How can a small protein grip a surface where oily side chains lie among negative charges? That is the problem posed by this site on a YhcH/YjgK/YiaL family protein from Bacillota, since covering nonpolar groups is generally favorable, while stripping water from carboxylates is costly.

The target sequence: MIYASLNAKKGNYQYPAAINTALEFLAKPETAELPVGRYELDGDNIFVLIQDQTTAPVENKRAESHRNYIDIQYLFTGKEVQGYAPLLPGVTGEEPAGKDNIFYETVENEQFVTLHPGEFTVYFTNDIHRPNCTMDEPVNIHKAVVKIKESLIK

The starting minibinder, 67 residues long: GNLTPVIILSPKKYKSLDPEARKNYFFEVLGIKVGPDEFSPEQEKKFDKYIKLQLEFQKKIEEEQAQ

A model of the two together, with the target as the first chain:
């Protein structure tokens, strides 16, 4: 799991190439102007979902992980709380047929991060996350979710 | 609702489309609904900018995978 900002000082390392290129896409001023929709950077291997969402209390959102895709979740406007926990050995969830999602009813040792505009998270397939939350009043958010097929990171 | 499995047209094919077909392309590729009289020169220029952005990064990823 990564929590960082596109506005942070440059570090002494780079992310894996596919993640780094996705972050470059998110950093373009034009990307902030994209309408809600799906934008393919490499077919189903790398695509971007531009979304408008309304945040809700943590108890009204499901925790999930993904089987084959890495998530980069980036906030353009608003304020979003996201839950995180490591996917430990022996933890299982609900696996809907034909879906990349695995859903979890209970999550032990869940931690929460608050995203502000310009900030992002990266969830690998071994990270549990709970997106679109608030611990305050519901607010509207404009966000991007980049999906990267895990095989591209290996 | 969920209206489309969207088949993404190539930017080359986009440039070959007449104006009416380009409206359908925006819906199919970007999920942008364009009204019957809303495809003005200004909107077309804006949508061309979106296609150009997508193209730039498709090419970047293609080049990275070739190395």
């Amino acid at each position: 799991m990564i929590y960082a900002s596109l506005n942070a000082k440059k570090g002494n390392y780079q992310y894996p190439a596919a993640i780094n290129t996705a972050l470059e896409f998110l950093a373009k001023p034009e990307t902030a102007e994209l309408p809600v929709g799906r934008y393919e950077l490499d077919g189903d291997n790398i695509f971007v979902l531009i979304q408008d969402q309304t945040t809700a209390p943590v108890e009204n959102k499901r925790a999930e992980s993904h089987r084959n895709y890495i998530d980069i979740q980036y906030l353009f406007t608003g304020k979003e709380v996201q839950g995180y926990a490591p996917l430990l050995p022996g933890v299982t969830g609900e696996e809907p047929a034909g879906k990349d999602n695995i859903f979890y009813e209970t999550v032990e040792n869940e931690q929460f991060v608050t995203l502000h505009p310009g900030e992002f998270t990266v969830y690998f397939t071994n990270d549990i996350h709970r997106p679109n939350c608030t611990m305050d009043e519901p607010v509207n958010i404009h966000k991007a979710v980049v999906k990267i097929k895990e095989s591209l990171i290996k | 609702g969920n209206l489309t499995p969207v088949i993404i047209l190539s930017p080359k094919k986009y440039k070959s489309l007449d104006p009416e077909a380009r409206k359908n392309y925006f819906f199919e590729v970007l999920g942008i609904k364009v009204g019957p009289d809303e495809f003005s020169p200004e909107q077309e220029k804006k949508f061309d900018k979106y296609i150009k952005l997508q193209l730039e990064f498709q090419k970047k990823i293609e080049e990275e995978q070739a190395q």

All structures and binding outcomes here are computed predictions, not measurements.

At the start, the binder's third helix lays Y50, L53, F57 and I61 across a patch that includes target F25, L34, P35, L41 and I46. Binder K49 and K60 form salt bridges with target E33 and E24. Each candidate is made from the best design so far, the baseline, and replaces it only by improving on it.

Is the interaction with the target likely to be reinforced by E64Q? No, it is predicted to stay about the same. Glutamate and glutamine both hydrogen-bond to target T21, so the charge seems dispensable in this setting.

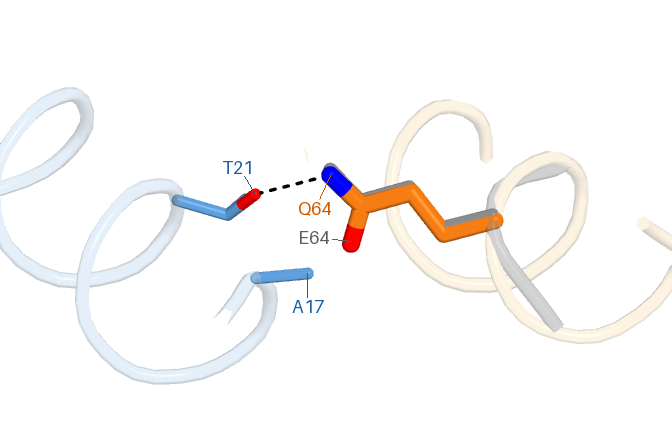
E64Q beside target A17 and T21, with the old side chain gray, the new one orange and target residues blue. In every panel, a dashed line is a polar contact in that particular model; a bond that most other predictions lack is treated as absent in the text.

If I introduce K49Y, does predicted binding go down? Yes, it drops. The lysine rests against target E30 and pairs with E33, whereas the tyrosine variant cannot be placed reliably. Losing a positive charge beside two glutamates is a plausible cause.

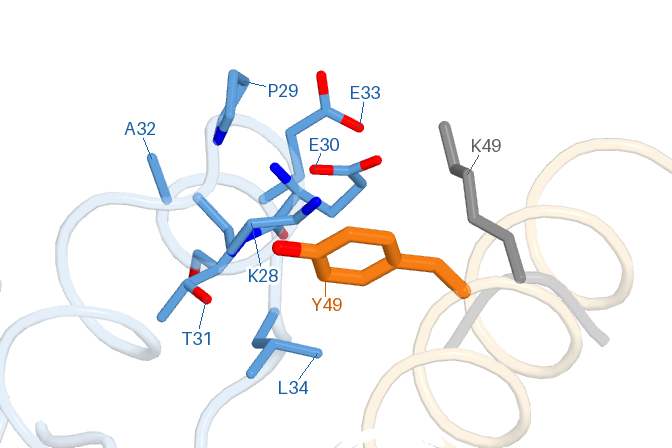
K49Y overlaid on the baseline pose, near target E30 and E33.

Does Y50F retain, exceed or fall short of the baseline's modelled binding? It retains it. The hydrogen bond to the backbone of target E33 goes with the hydroxyl, but the ring still lies against E33, L34 and P35, suggesting that the ring matters more. The baseline keeps its tyrosine.

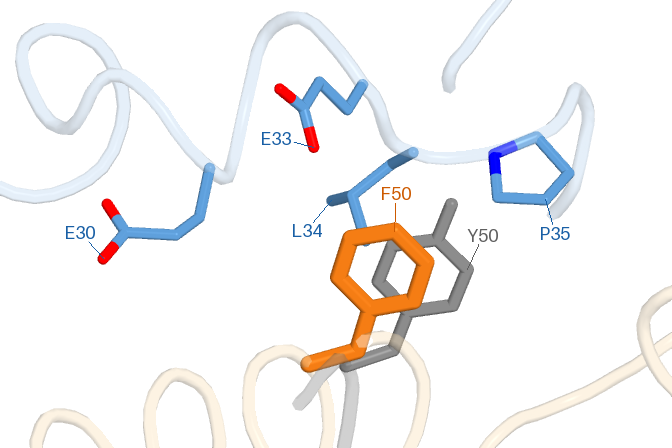
Y50F with target E33, L34 and P35.

Would K49R+Y50R push the expected affinity up or down? Down. The original residues reach target E30, E33, L34 and P35, and the candidate has no dependable placement. Arginine preserves the charge at binder position 49, which casts suspicion on the lost ring, though either mutation could be responsible.

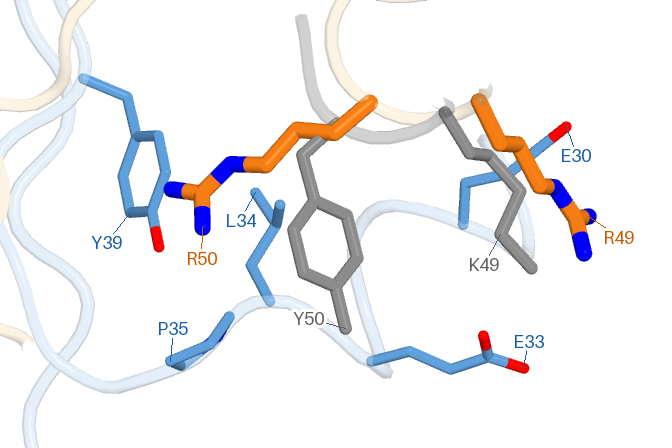
K49R+Y50R overlaid on the baseline pose, near target E30, E33, L34 and P35.

Is Q54E likely to strengthen the interaction? No, it is predicted to weaken it. Glutamine hydrogen-bonds to the backbone of target E40, while the variant's pose is uncertain. Glutamate cannot donate such a bond, and its charge may be unwelcome on this acidic surface.

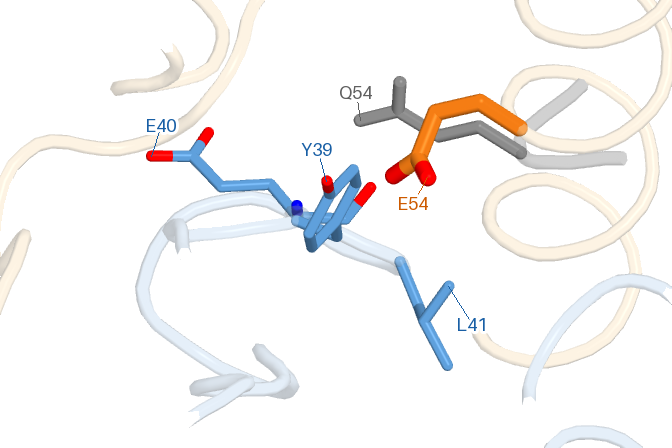
Q54E overlaid on the baseline pose, near target Y39, E40 and L41.

If I make Y50R+I61R, does computed binding fall? Yes, it falls. The tyrosine covers target L34 and P35, and the isoleucine nestles among T21, L41, D42 and I46. No trustworthy pose emerges with the arginines, perhaps because both bring charge to largely nonpolar contacts.

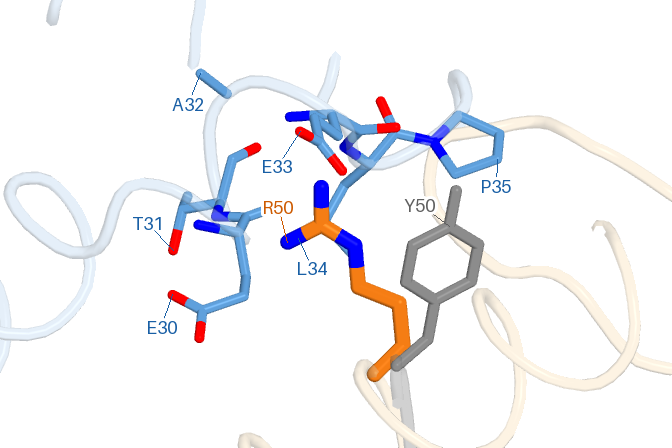
Y50R from this pair, overlaid on the baseline pose near target E33, L34 and P35.

Does Y50S+E64K match, beat or trail the baseline in predicted binding? It trails it. Serine is too small to replace a ring against target L34 and P35, and lysine reverses the charge beside target T21. The candidate's placement is unclear, and the two effects cannot be separated.

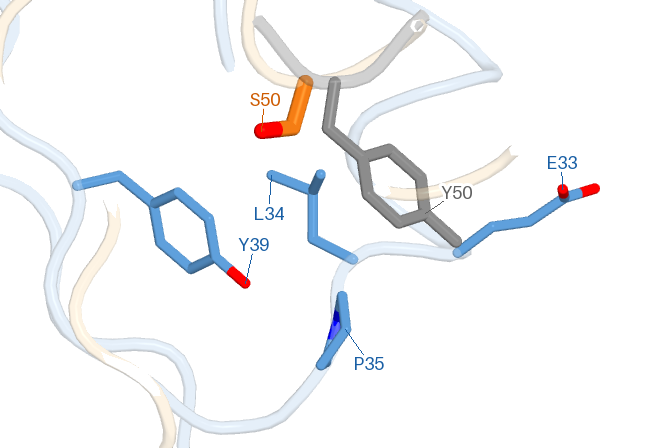
Y50S from this pair, with target E33, L34 and P35.

Which way does F57T+I61L move the modelled affinity? Down. The phenylalanine spans target T21, E24, F25 and K28, with the isoleucine alongside on L41 and I46. The new contacts are uncertain, but threonine offers much less surface and leucine branches differently, so either could loosen the fit.

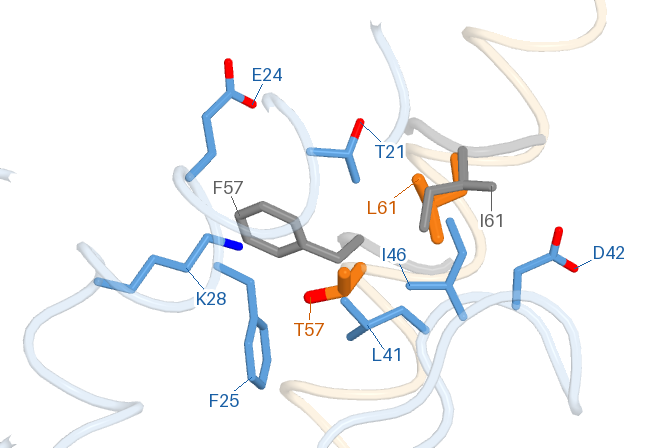
F57T+I61L with target T21, F25, L41 and I46.

Is K49T likely to reinforce the interaction? No, the prediction is weaker binding. Threonine cannot reproduce the salt bridge to target E33, and no clear pose results. With both a large and a small neutral replacement faring worse, lysine's charge and reach appear useful.

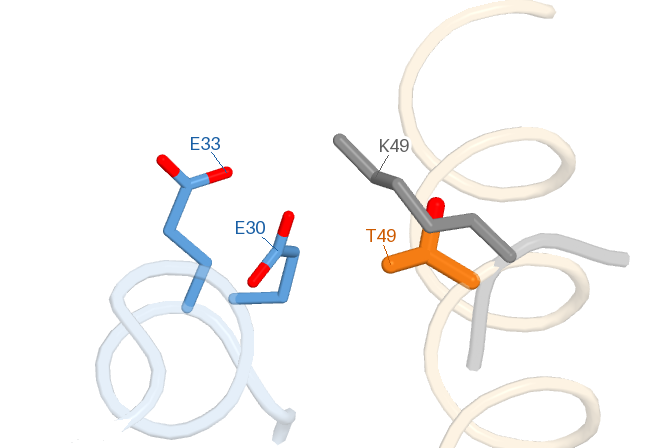
K49T with target E30 and E33.

If I introduce S40T+Q54L, does predicted binding go down? No, it rises greatly, and this candidate becomes the baseline. Binder position 54 trades its hydrogen bond to the backbone of target E40 for nonpolar contact with F25 and Y39, while binder Q58 lets go of target E40 and L41. Covering those aromatic rings is the likelier explanation, since binder position 40 sits in a loop with no lasting target contact, but neither mutation is tested alone.

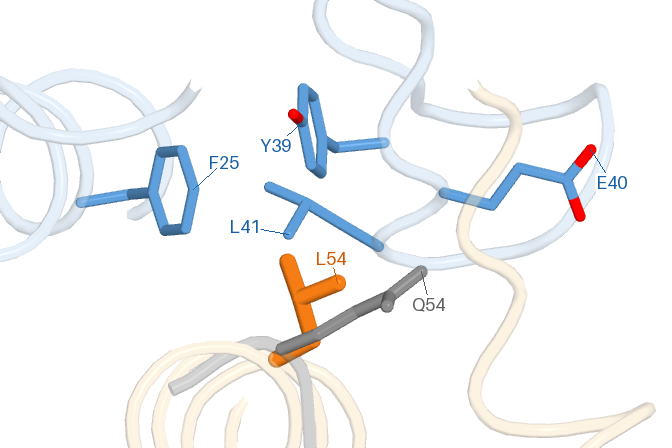
Q54L with target F25, Y39, E40 and L41.

Does P11A retain, exceed or fall short of the baseline's computed binding? It exceeds it and is carried forward. Proline, in the binder's first helix, only leans on target E40. Alanine has the backbone NH that proline lacks and forms a backbone-to-backbone hydrogen bond with E40, which probably helps. Binder S10 also gains contact with target E40, and binder K12 a salt bridge with target D42.

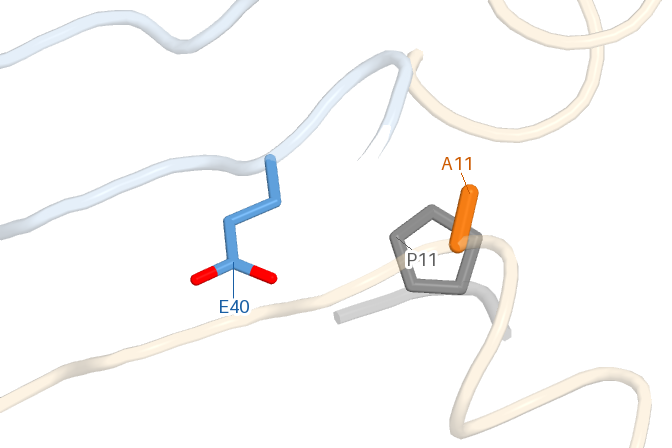
P11A with target E40.

Would F57Y push the expected affinity up or down? Down. Tyrosine adds a hydrogen bond to the backbone of target E24 and stays against F25 and K28, but loses T21 and L41. Accommodating the hydroxyl seems to cost more in packing than the bond repays.

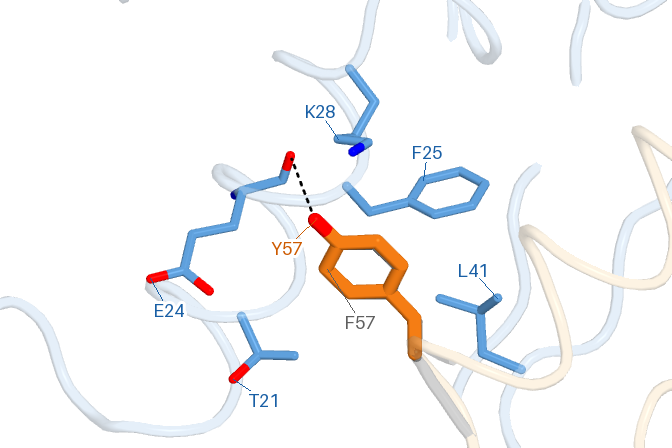
F57Y with target T21, E24, F25, K28 and L41.

Is the interaction likely to benefit from L54M? No, it is predicted to suffer. Methionine keeps target F25 and Y39 and adds L41, and binder Y50 and Q58 gain contacts too. However, binder I7 leaves target P35 and Y39, and binder S10 loses its hydrogen bond to target E40. The longer side chain may unsettle the strand carrying I7 and S10.

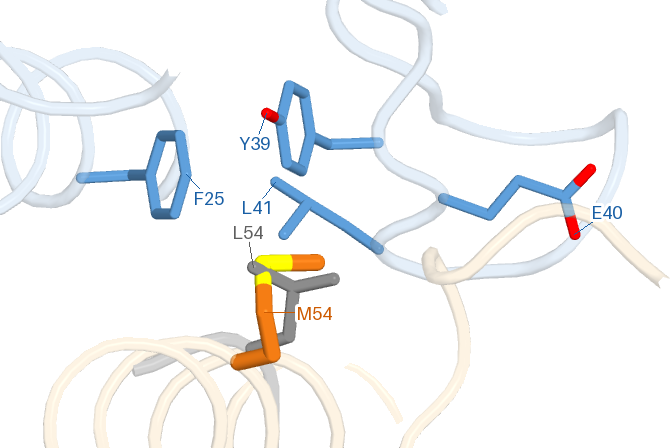
L54M with target F25, Y39 and L41.

If I make Y50R alone, does modelled binding drop? Yes, sharply. Tyrosine lies on target L34 and P35 and bonds to the E33 backbone, while the arginine variant finds no convincing pose. Given that phenylalanine is tolerated earlier, this spot appears to prefer an aromatic ring despite the nearby acids.

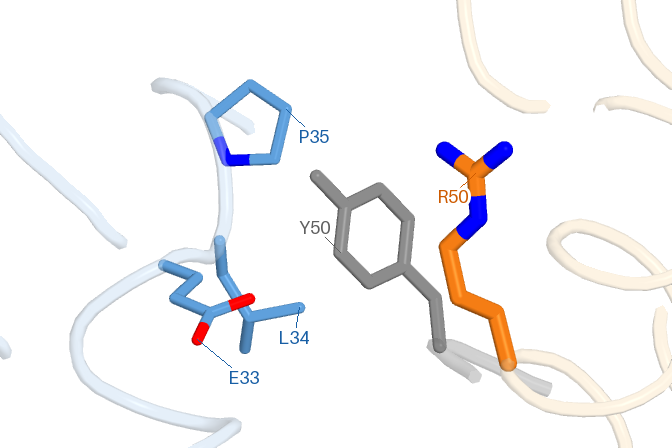
Y50R overlaid on the baseline pose, near target E33, L34 and P35.

Does E56F+E64P match, beat or trail the baseline in predicted binding? It trails far behind. Binder E56 only grazes target K28, and E64 touches target A17 and bonds to T21. Neither replacement holds a contact, and binder Q65 loses its hydrogen bond to target D42. Proline may disrupt the end of the helix, though the phenylalanine could share the blame.

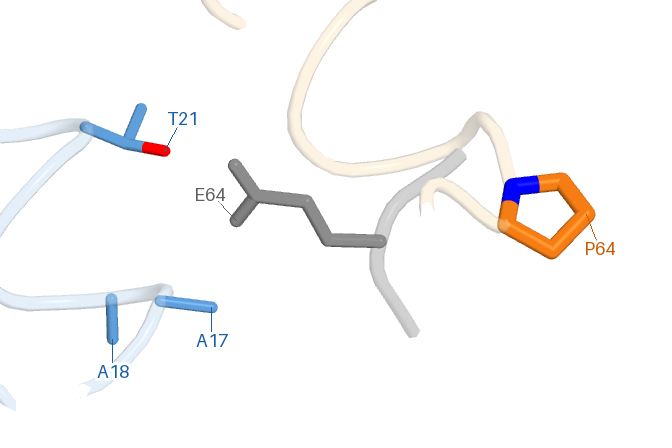
E64P from this pair, with target A17, A18 and T21.

Which way does L30M move the computed affinity? Up, so it joins the baseline. This position in the binder's second helix makes no persistent target contact with either side chain. Binder L54 gains contact with target L41, hinting at an indirect adjustment, but the contacts do not establish a cause.

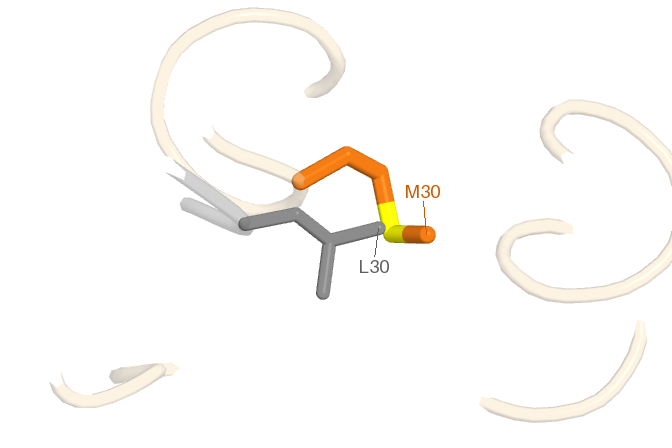
L30M, with no target residue near enough to be drawn.

Is E64Q likely to reinforce the interaction on this baseline? No, it is predicted to undermine it severely. Glutamine keeps the hydrogen bond to target T21 but loses contact with A17. Farther away, binder S10 and A11 lose their hydrogen bonds to target E40 and binder K12 its packing against target D42, although binder Y50 regains a bond to the target E33 backbone. A once neutral mutation may now matter because it disturbs contacts acquired since.

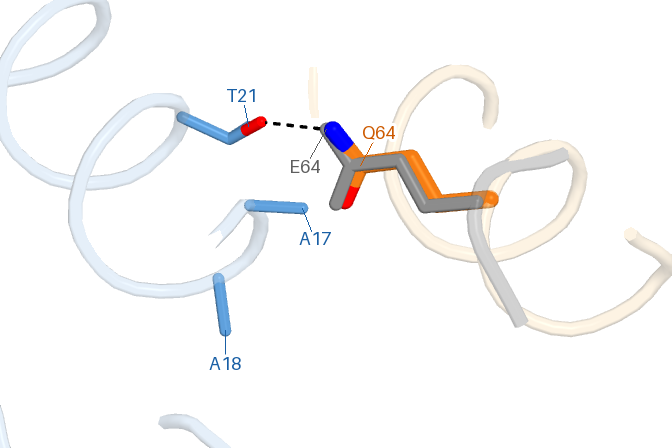
E64Q with target A17, A18 and T21.

If I introduce K13Y+E64Q, does predicted binding go down? Yes, steeply. Binder position 13 has no stable target contact before or after, and glutamine again keeps target T21 but loses A17. Binder I7 and S10 part from target Y39 and E40, despite added hydrogen bonds from binder Y50 and Q58. E64Q alone could account for the decline.

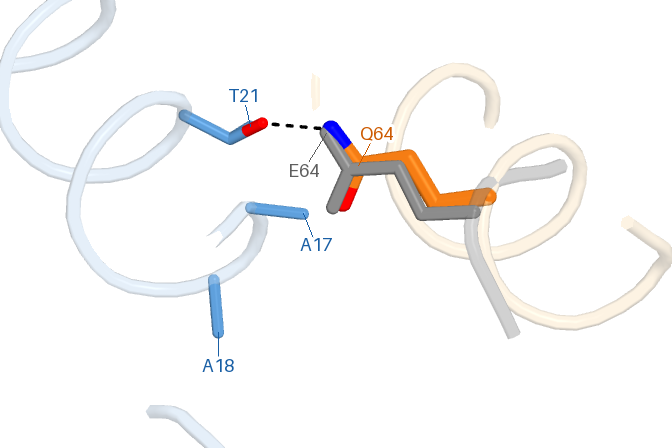
E64Q from this pair, with target A17, A18 and T21.

Does K12R retain, exceed or fall short of the baseline's modelled binding? It falls short. Arginine preserves the salt bridge with target D42 but not lysine's close packing against it, suggesting that shape counts as well as charge.

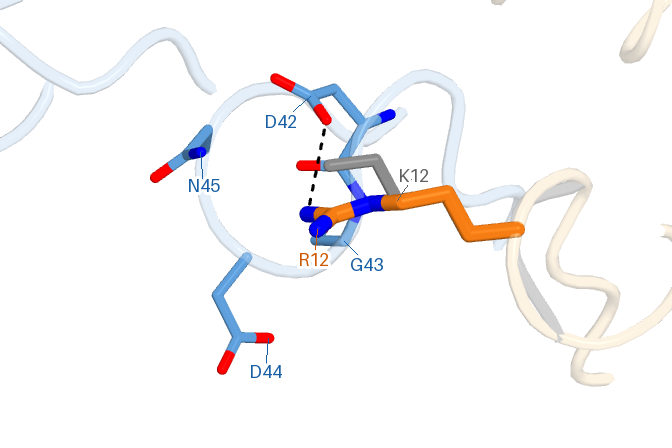
K12R with target D42, G43, D44 and N45.

The best design overall carries P11A+L30M+S40T+Q54L and is predicted to bind far better than the start, with a confidently modelled interface.

Its sequence: GNLTPVIILSAKKYKSLDPEARKNYFFEVMGIKVGPDEFTPEQEKKFDKYIKLLLEFQKKIEEEQAQ

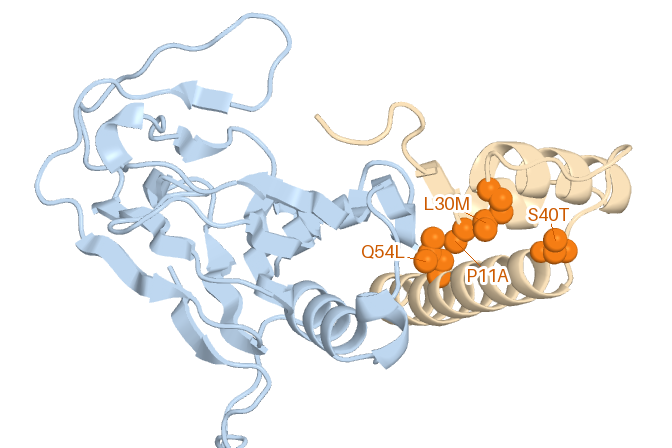
The final complex, with the target pale blue, the binder pale orange and the mutated side chains as orange spheres.

For this target, the predictions favor a nonpolar helical face over target F25, L34, P35, Y39 and L41. On the binder, that means an aromatic ring at 50, leucine at 54 and phenylalanine at 57, supported by L53 and I61, which are never varied alone. Polar binder residues border this core: K49 and K60 pair with target E33 and E24, E64 meets target A17 and T21, and Q65 bonds to target D42.

They also favor a second anchor, in which binder I7, L9 and A11 make backbone hydrogen bonds along target R38 and E40, and binder K12 pairs with target D42. Methionine at binder position 30 seems to help indirectly. In the binder, the predictions argue against proline at 11, arginine at 12 or 50, neutral replacements at 49, glutamate or methionine at 54, tyrosine at 57, and giving up E64 once the second anchor is in place.